Client: The site I have in mind features a loop tryptophan, the only one on that surface of the target, a ribosomal-protein-alanine N-acetyltransferase from Roseobacteraceae.

The target sequence is: MTADQMAHIHAAAFVQERGWTADEFTQLLGQKFVHPFTTEGGFALTRTLAGESELLTLAVSPLFQRHGIARSLLATWLAAVRSEADVAFLEVAADNHAAIALYQSAGFTRSGLRKAYYARNDATAVDAVLMSHALTRG

The starting antibody Fv is: VH: EVKLDETGGGLVQPGRPMKLSCVASGFSIFFDDMNWVRQSPEKGLEWVAQIGGLKGGAETYYSDSVKGRFTISRDDSKSSVYLQMNNLRAEDMGIYYCTSERHYKFYWGQGTLVTVSA VL: DVVMTQTPLSLPVSLGDQASISCRSSQSITDDYGNSYLHWYLQKPGQSPKLLIYKASDRFSGVPDRFSGSGSGTDFTLKISRVEAEDLGVYFCSQTFDIPYTFGGGTKLEIK

Here is the predicted structure of the unmutated complex.
Amino acid sequence: MTADQMAHIHAAAFVQERGWTADEFTQLLGQKFVHPFTTEGGFALTRTLAGESELLTLAVSPLFQRHGIARSLLATWLAAVRSEADVAFLEVAADNHAAIALYQSAGFTRSGLRKAYYARNDATAVDAVLMSHALTRG
Amino acid sequence: EVKLDETGGGLVQPGRPMKLSCVASGFSIFFDDMNWVRQSPEKGLEWVAQIGGLKGGAETYYSDSVKGRFTISRDDSKSSVYLQMNNLRAEDMGIYYCTSERHYKFYWGQGTLVTVSA
Amino acid sequence: DVVMTQTPLSLPVSLGDQASISCRSSQSITDDYGNSYLHWYLQKPGQSPKLLIYKASDRFSGVPDRFSGSGSGTDFTLKISRVEAEDLGVYFCSQTFDIPYTFGGGTKLEIK
Repeated sequence: MTADQMAHIHAAAFVQERGWTADEFTQLLGQKFVHPFTTEGGFALTRTLAGESELLTLAVSPLFQRHGIARSLLATWLAAVRSEADVAFLEVAADNHAAIALYQSAGFTRSGLRKAYYARNDATAVDAVLMSHALTRG
Repeated sequence: EVKLDETGGGLVQPGRPMKLSCVASGFSIFFDDMNWVRQSPEKGLEWVAQIGGLKGGAETYYSDSVKGRFTISRDDSKSSVYLQMNNLRAEDMGIYYCTSERHYKFYWGQGTLVTVSA
Repeated sequence: DVVMTQTPLSLPVSLGDQASISCRSSQSITDDYGNSYLHWYLQKPGQSPKLLIYKASDRFSGVPDRFSGSGSGTDFTLKISRVEAEDLGVYFCSQTFDIPYTFGGGTKLEIK
């Protein structure tokens, strides 16, 4: 999957926010601790550093809105990092109820809040919900 | 491995400008909130400015003591953060640290000294 | 602004002693999920501050387990179970609950 394809999928998936550009994805993919997980129609970008793994974005093309793509990407990510990290984290807009439900079904629980973190085109910012998933016993 | 390197400090006369730079290596700052924090013997540690990461729309925030005079910016393609300081005053003197912030975990640079002297 | 008050200002110890440092905020810095936005740093002479504890009690990567943090709301404590020579320096607390971020005045841990 190319950076151009990622930018297209991202813009189509996140219509209430600025889509990330192909140049931004190219630079992210060149970063040492950033790892992509891709499938037809979707991708996840992650960062694993200092015993933690963060889901930076998860985007699925509306043309590939089959059930299980996002869940499969999550499962692949978590399996890949369980030996390297003690905890997985993500941030999600508080109004993205479908994504929150998906993450909860994958074993994430709410663990914090960032007030008015996501800008919206309609001027009212939205809180970010922090969610976490323990990766190791203990 | 994870490193922040500040440059651009030095001696400056009151009323003149100075620009600080911070370069990150060993990690991506795209999603991190980036801060400038200064330290002086008189005031201790003092937060100066913040610029939000990519998800947060790069929102900027300033302490009241620097509003209108200082501008924080970022260039993620260069893994860099900048602090443009205009109309410098004696009370702006100190060691300026760049910090990266994600989920309340912080990495700090080693600092760059700003001396304001007539 | 949230005022952070740190005590004591100076803490003389012998190597192997337990040390305890207090930090108090002028208002609650704990969110509705129970997260306390209180962080502890150690600054050694000639160095920048280094993160030890974040969110009141979570140890940062590579920090020895002799460091522990506790507290919530407005009252927080950093403990060092057995002080070693490399632990000497100035300890700061900080809050990141509200802008502007604010710092305690520091506690100097030094040998008697």

How do they meet?

Consultant: Every structure and outcome here is computed by comparing modelled interfaces, and none is measured. I number each chain sequentially and call binder residues heavy or light; the rest are the target's.

The tryptophan is W20, touched by heavy F31, L54 and K55. Nearby, heavy F30 lies against helical E24, Q27 and L28. CDR-H3 reaches the strand residues E52, E54 and E91, heavy D32 and D33 pair with R47 and R114, and CDR-L1 follows the strand from R110 to L113. Each mutant is compared with the parent, meaning the best design so far.

Client: What does heavy G53D/G56Y do in CDR-H2?

Consultant: It underperforms in silico. Both glycines only graze Y117; their replacements pack against it, and heavy D53 adds a hydrogen bond. However, heavy L54 leaves W20 and heavy K55 loses its bond to the L56 backbone. The added bulk may displace the loop, though neither edit can be singled out.

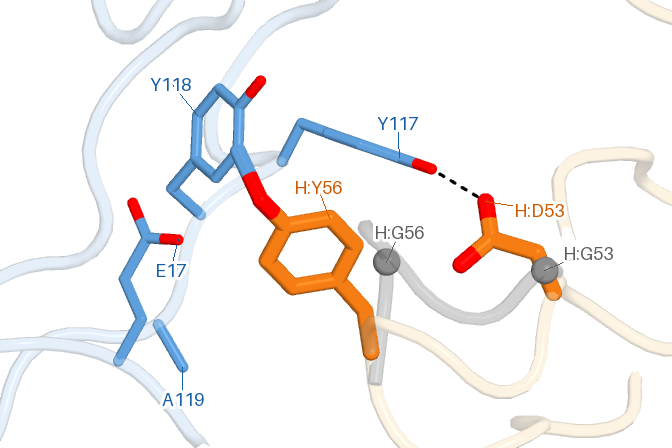
Heavy G53D/G56Y beside target E17, Y117, Y118 and A119, with old side chains gray, new ones orange and target residues blue. The close-ups each come from a single predicted structure, whose polar contacts are dashed; the text goes by what most predictions agree on, which may be fewer bonds.

Client: And heavy G56E?

Consultant: Predicted binding is about unchanged. The glutamate rests against Y117, which glycine hardly reached, but finds no charged partner. There is apparently room for a side chain, with little reward.

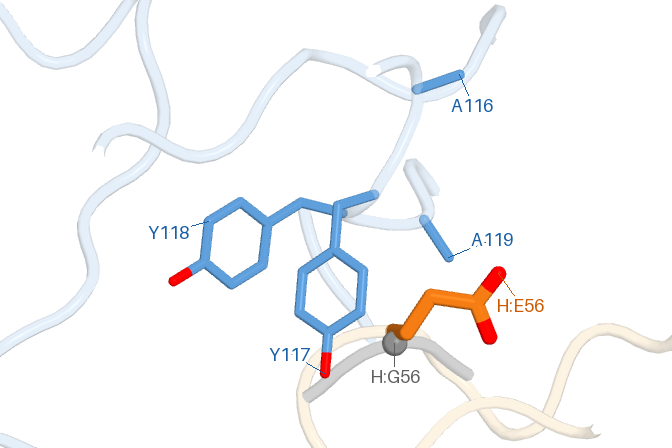
Heavy G56E with target A116, Y117, Y118 and A119.

Client: What about light Y33I in CDR-L1?

Consultant: It ties with the parent in silico. The tyrosine covers R110, G112 and L113, whereas isoleucine touches only R110. New contacts may compensate, as light Y37 packs against L113 and light D32 pairs with R110.

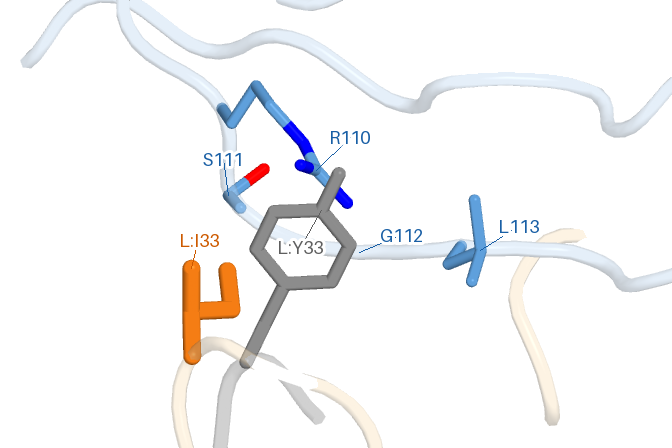
Light Y33I with target R110, S111, G112 and L113.

Client: Suppose that position turns polar, with light Y33Q?

Consultant: The mutant is about as likely to bind, by the model. Glutamine likewise keeps only the R110 contact. Since aliphatic and polar replacements both serve, the ring seems dispensable.

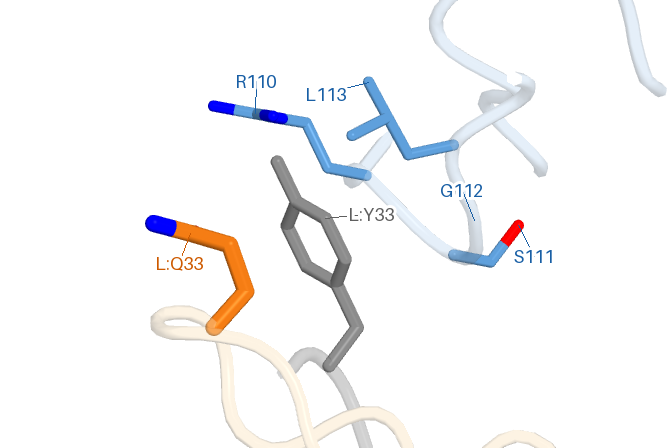
Light Y33Q with target R110, S111, G112 and L113.

Client: How does heavy Y104L fare in CDR-H3?

Consultant: It is predicted to leave binding much as it is. Leucine sits against L130 just as tyrosine does, suggesting that this hydrophobic contact needs no aromatic ring.

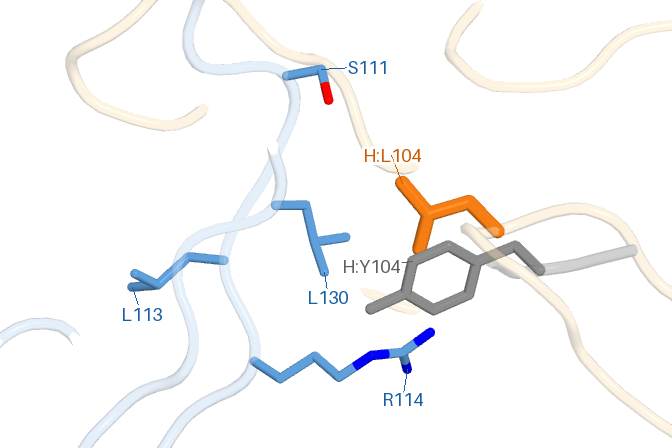
Heavy Y104L with target S111, L113, R114 and L130.

Client: What comes of heavy D32N/light N35F?

Consultant: The pair performs like the parent in silico. Neutralizing heavy D32 removes its salt bridge to R47, while light F35 trades a hydrogen bond to the S111 backbone for packing along R110, S111 and G112. A loss and a gain might cancel, or both might be unimportant.

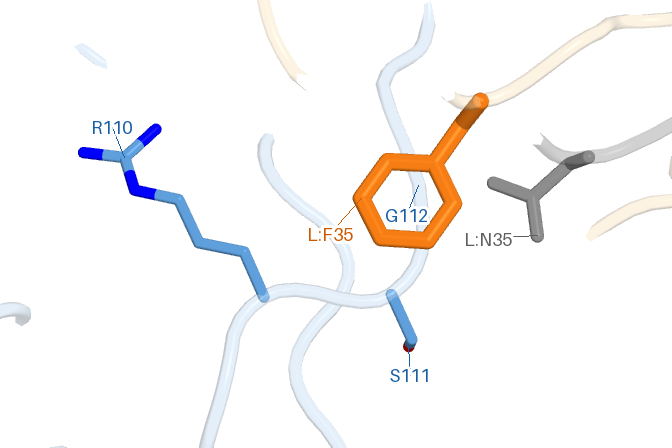
Light N35F with target R110, S111 and G112.

Client: And heavy R102K in CDR-H3?

Consultant: That is predicted to weaken binding. Arginine forms salt bridges with E54 and E91, despite the like charges of R47 and R114 nearby. Lysine loses those bridges yet stays near R47. Charge alone seems insufficient; arginine's longer reach and broad tip probably let it span the acids.

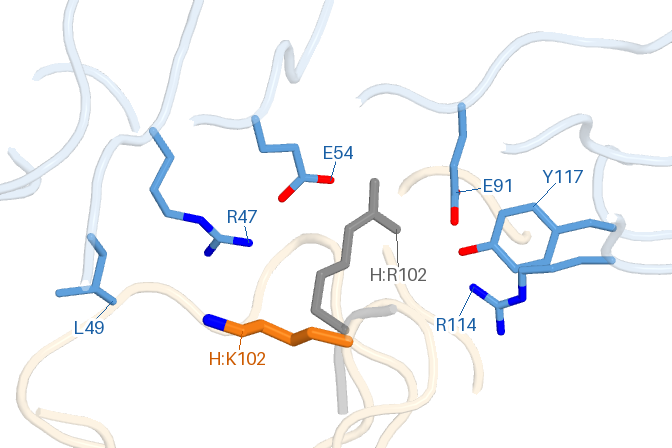
Heavy R102K with target R47, L49, E54, E91, R114 and Y117.

Client: What happens with heavy L54Q in CDR-H2?

Consultant: This mutant is far more likely to bind, by the model, and becomes the parent. Leucine packs against W20, whereas glutamine hydrogen-bonds to R18 in the same target loop. Heavy F30 picks up W20, and heavy G56 forms a backbone-to-backbone bond with A119. A polar residue plausibly suits this spot and lets the neighboring loops settle.

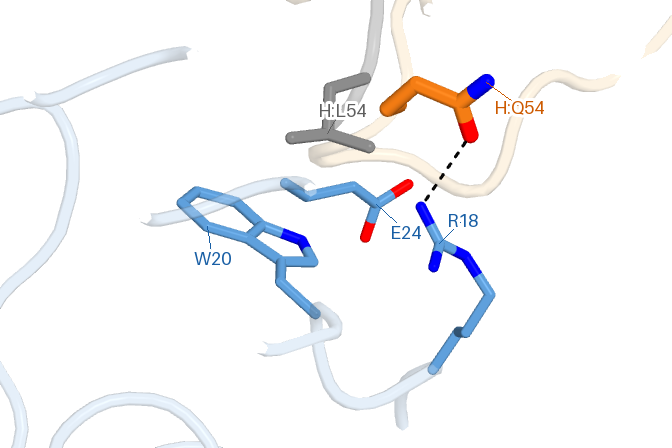
Heavy L54Q with target R18, W20 and E24.

Client: From there, what about heavy G56Y/light D98G?

Consultant: It underperforms the parent in silico. Heavy Y56 packs against Y117 and Y118 and hydrogen-bonds to E91, but the backbone bond to A119 goes, as does heavy Q54's bond to R18. In CDR-L3, light G98 gives up a salt bridge to K115. Either edit could be responsible.

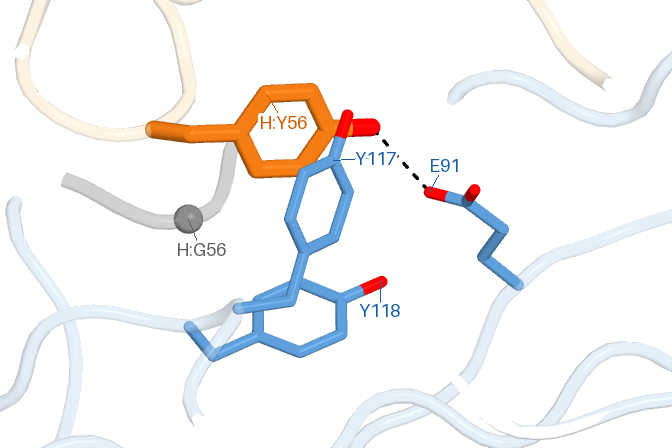
Heavy G56Y with target E91, Y117 and Y118.

Client: And heavy F30L in CDR-H1?

Consultant: The model predicts much weaker binding. Leucine keeps E24 and L28 but no longer reaches W20, and CDR-H2 loses its bonds to R18 and A119. The larger ring probably links the helix to the tryptophan and steadies the adjacent loop.

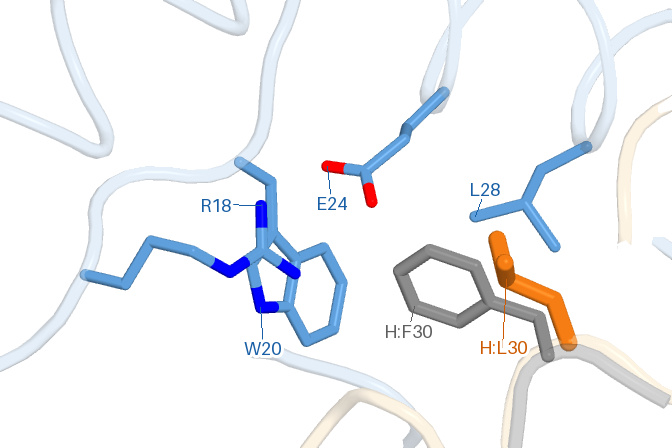
Heavy F30L with target R18, W20, E24 and L28.

Client: What does heavy G52H do in CDR-H2?

Consultant: It makes little difference in silico. Histidine packs against Y117, where glycine has no lasting contact, but heavy G56 lets go of A119 and heavy Q50 of R114. It looks like an even trade.

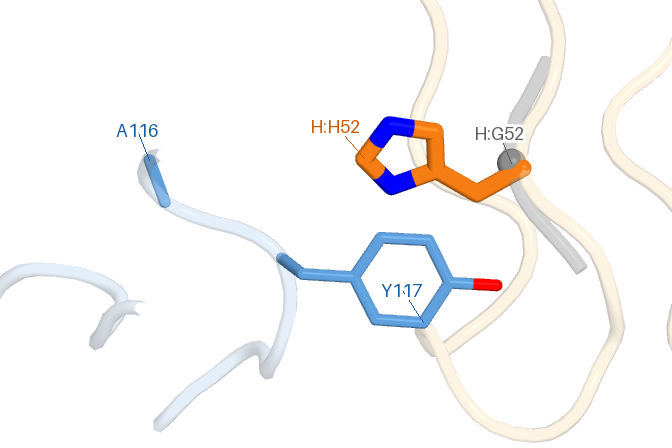
Heavy G52H with target A116 and Y117.

Client: How about heavy F31N in CDR-H1?

Consultant: It is predicted to strengthen binding and is carried forward. Phenylalanine contacts W20, L28 and L56. Asparagine keeps L56 and hydrogen-bonds to its backbone and to E54. An amide probably suits these polar groups better than a ring, especially with heavy F30 already covering W20 and L28.

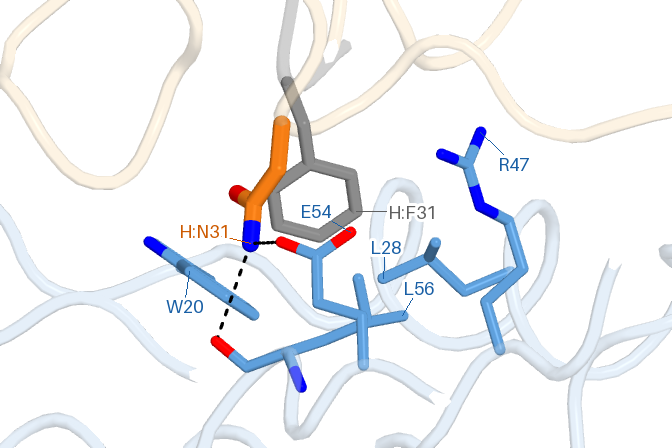
Heavy F31N with target W20, L28, R47, E54 and L56.

Client: What follows from heavy K55Y/Y107I?

Consultant: The mutant is much less likely to bind, by the model. Heavy Y55 keeps W20 and the E91 backbone and adds bonds to Y118 and the V92 backbone, but loses the L56 backbone and the positive charge near E91. In CDR-H3, heavy I107 loses tyrosine's faint touch on L49 and A50. The lysine may matter, although the edits are not separated.

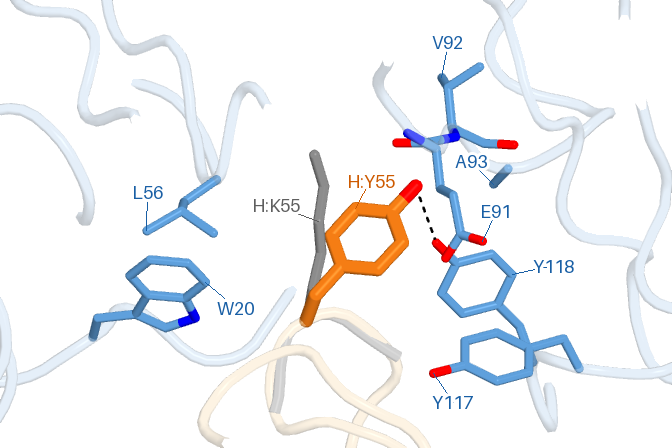
Heavy K55Y with target W20, L56, E91, V92, A93, Y117 and Y118.

Client: And heavy S28L/R102L?

Consultant: It underperforms by a wide margin in silico. Heavy L28 keeps serine's contacts with Q31 and R47 and adds the target's L28. Heavy L102 cannot form the salt bridges to E54 and E91, and heavy N31 loses its bonds to E54 and L56. Given the lysine result, I suspect the missing arginine, though heavy S28L may contribute.

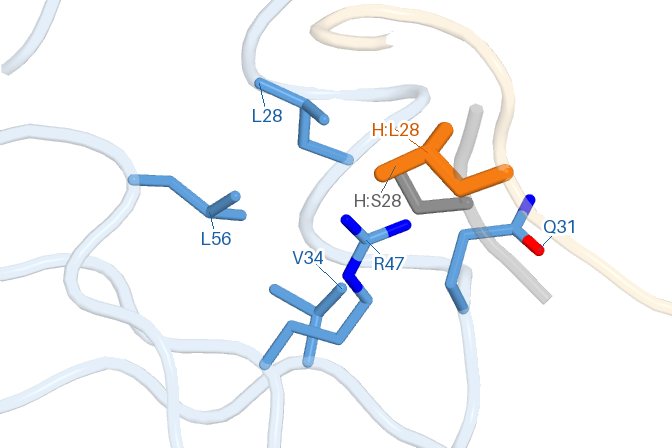
Heavy S28L with target L28, Q31, V34, R47 and L56.

Client: What about heavy G52A/Y104P?

Consultant: Together they are predicted to weaken binding greatly. Alanine gains contact with Y117, but proline abandons L130, and heavy K55 slips from W20 and L56. Earlier parents tolerate histidine and leucine at these positions, so proline distorting CDR-H3 is a plausible but unproven cause.

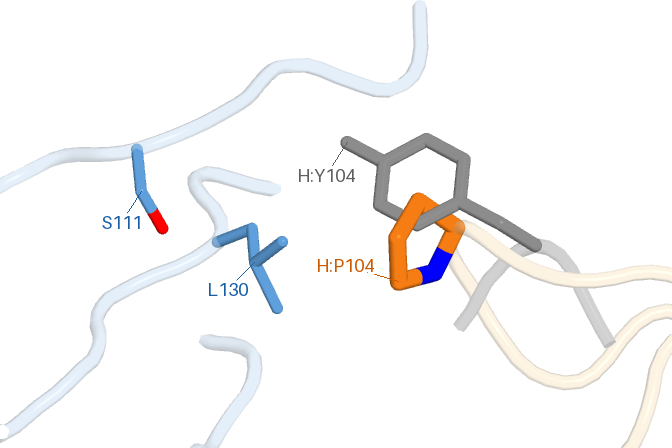
Heavy Y104P with target S111 and L130.

Client: How does heavy E101D fare in CDR-H3?

Consultant: It is less likely to bind, by the model. Neither acid holds a contact with the target. Heavy N31 loses its bond to E54 and heavy S79 its bond to Q27, but the contacts offer no clear explanation.

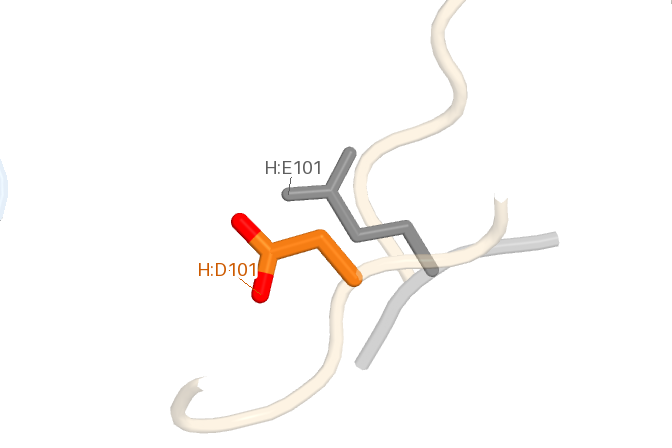
Heavy E101D, with no target residue close enough to be drawn.

Client: And heavy E101D/light N35F?

Consultant: This combination outperforms the parent in silico and replaces it. Heavy D101 still touches nothing on the target, while light F35 exchanges the S111 backbone bond for packing along R110, S111 and G112. Because heavy E101D alone underperforms, the phenylalanine makes the difference here, perhaps by lying flat where glycine leaves the strand open. Light N35F is never assessed alone, so the aspartate's value beside it is unknown.

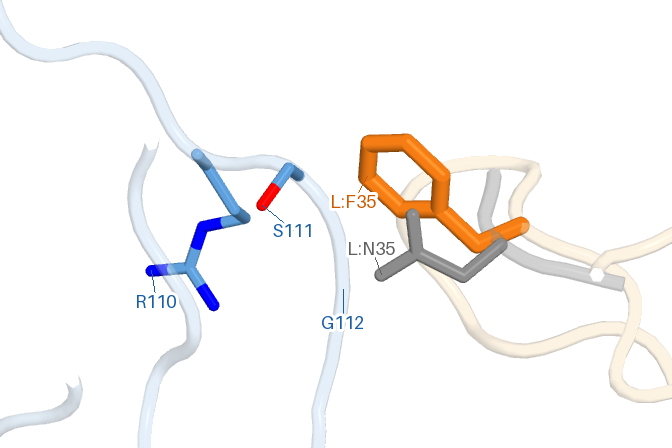
Light N35F with target R110, S111 and G112, the old binder laid onto the new pose.

Client: Which design is best overall?

Consultant: That last mutant, carrying heavy F31N/L54Q/E101D and light N35F. It is far more likely to bind than the starting Fv, by the model, and its interface is predicted with confidence.

Its sequence is: VH: EVKLDETGGGLVQPGRPMKLSCVASGFSIFNDDMNWVRQSPEKGLEWVAQIGGQKGGAETYYSDSVKGRFTISRDDSKSSVYLQMNNLRAEDMGIYYCTSDRHYKFYWGQGTLVTVSA VL: DVVMTQTPLSLPVSLGDQASISCRSSQSITDDYGFSYLHWYLQKPGQSPKLLIYKASDRFSGVPDRFSGSGSGTDFTLKISRVEAEDLGVYFCSQTFDIPYTFGGGTKLEIK

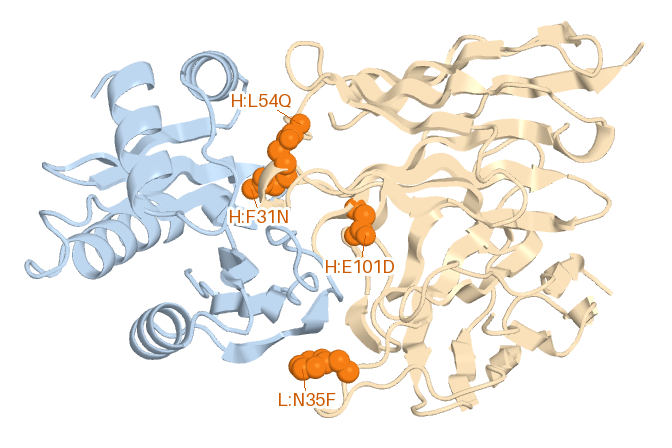
The whole final complex, target pale blue and binder pale orange, with side chains that differ from the start as orange spheres.

Client: So what does this target want from a binder?

Consultant: Around W20, the predictions favor an aromatic ring at heavy 30, flanked by amides: glutamine at heavy 54 for R18 and asparagine at heavy 31 for the L56 backbone. They favor arginine at heavy 102 for E54 and E91 and, less certainly, lysine at heavy 55. Phenylalanine at light 35 appears to suit the R110 to G112 strand. Heavy D32, D33 and K105 and light D98 supply further salt bridges, though none is assessed alone.

Light 33 is permissive, and heavy 104 accepts leucine or tyrosine against L130. Extra packing on Y117 from heavy 52, 53 or 56 brings no predicted gain. The predictions argue against shrinking heavy F30, replacing heavy R102 or making heavy E101D by itself and, on the evidence of paired edits only, against tyrosine at heavy 55 or 56 and proline at heavy 104.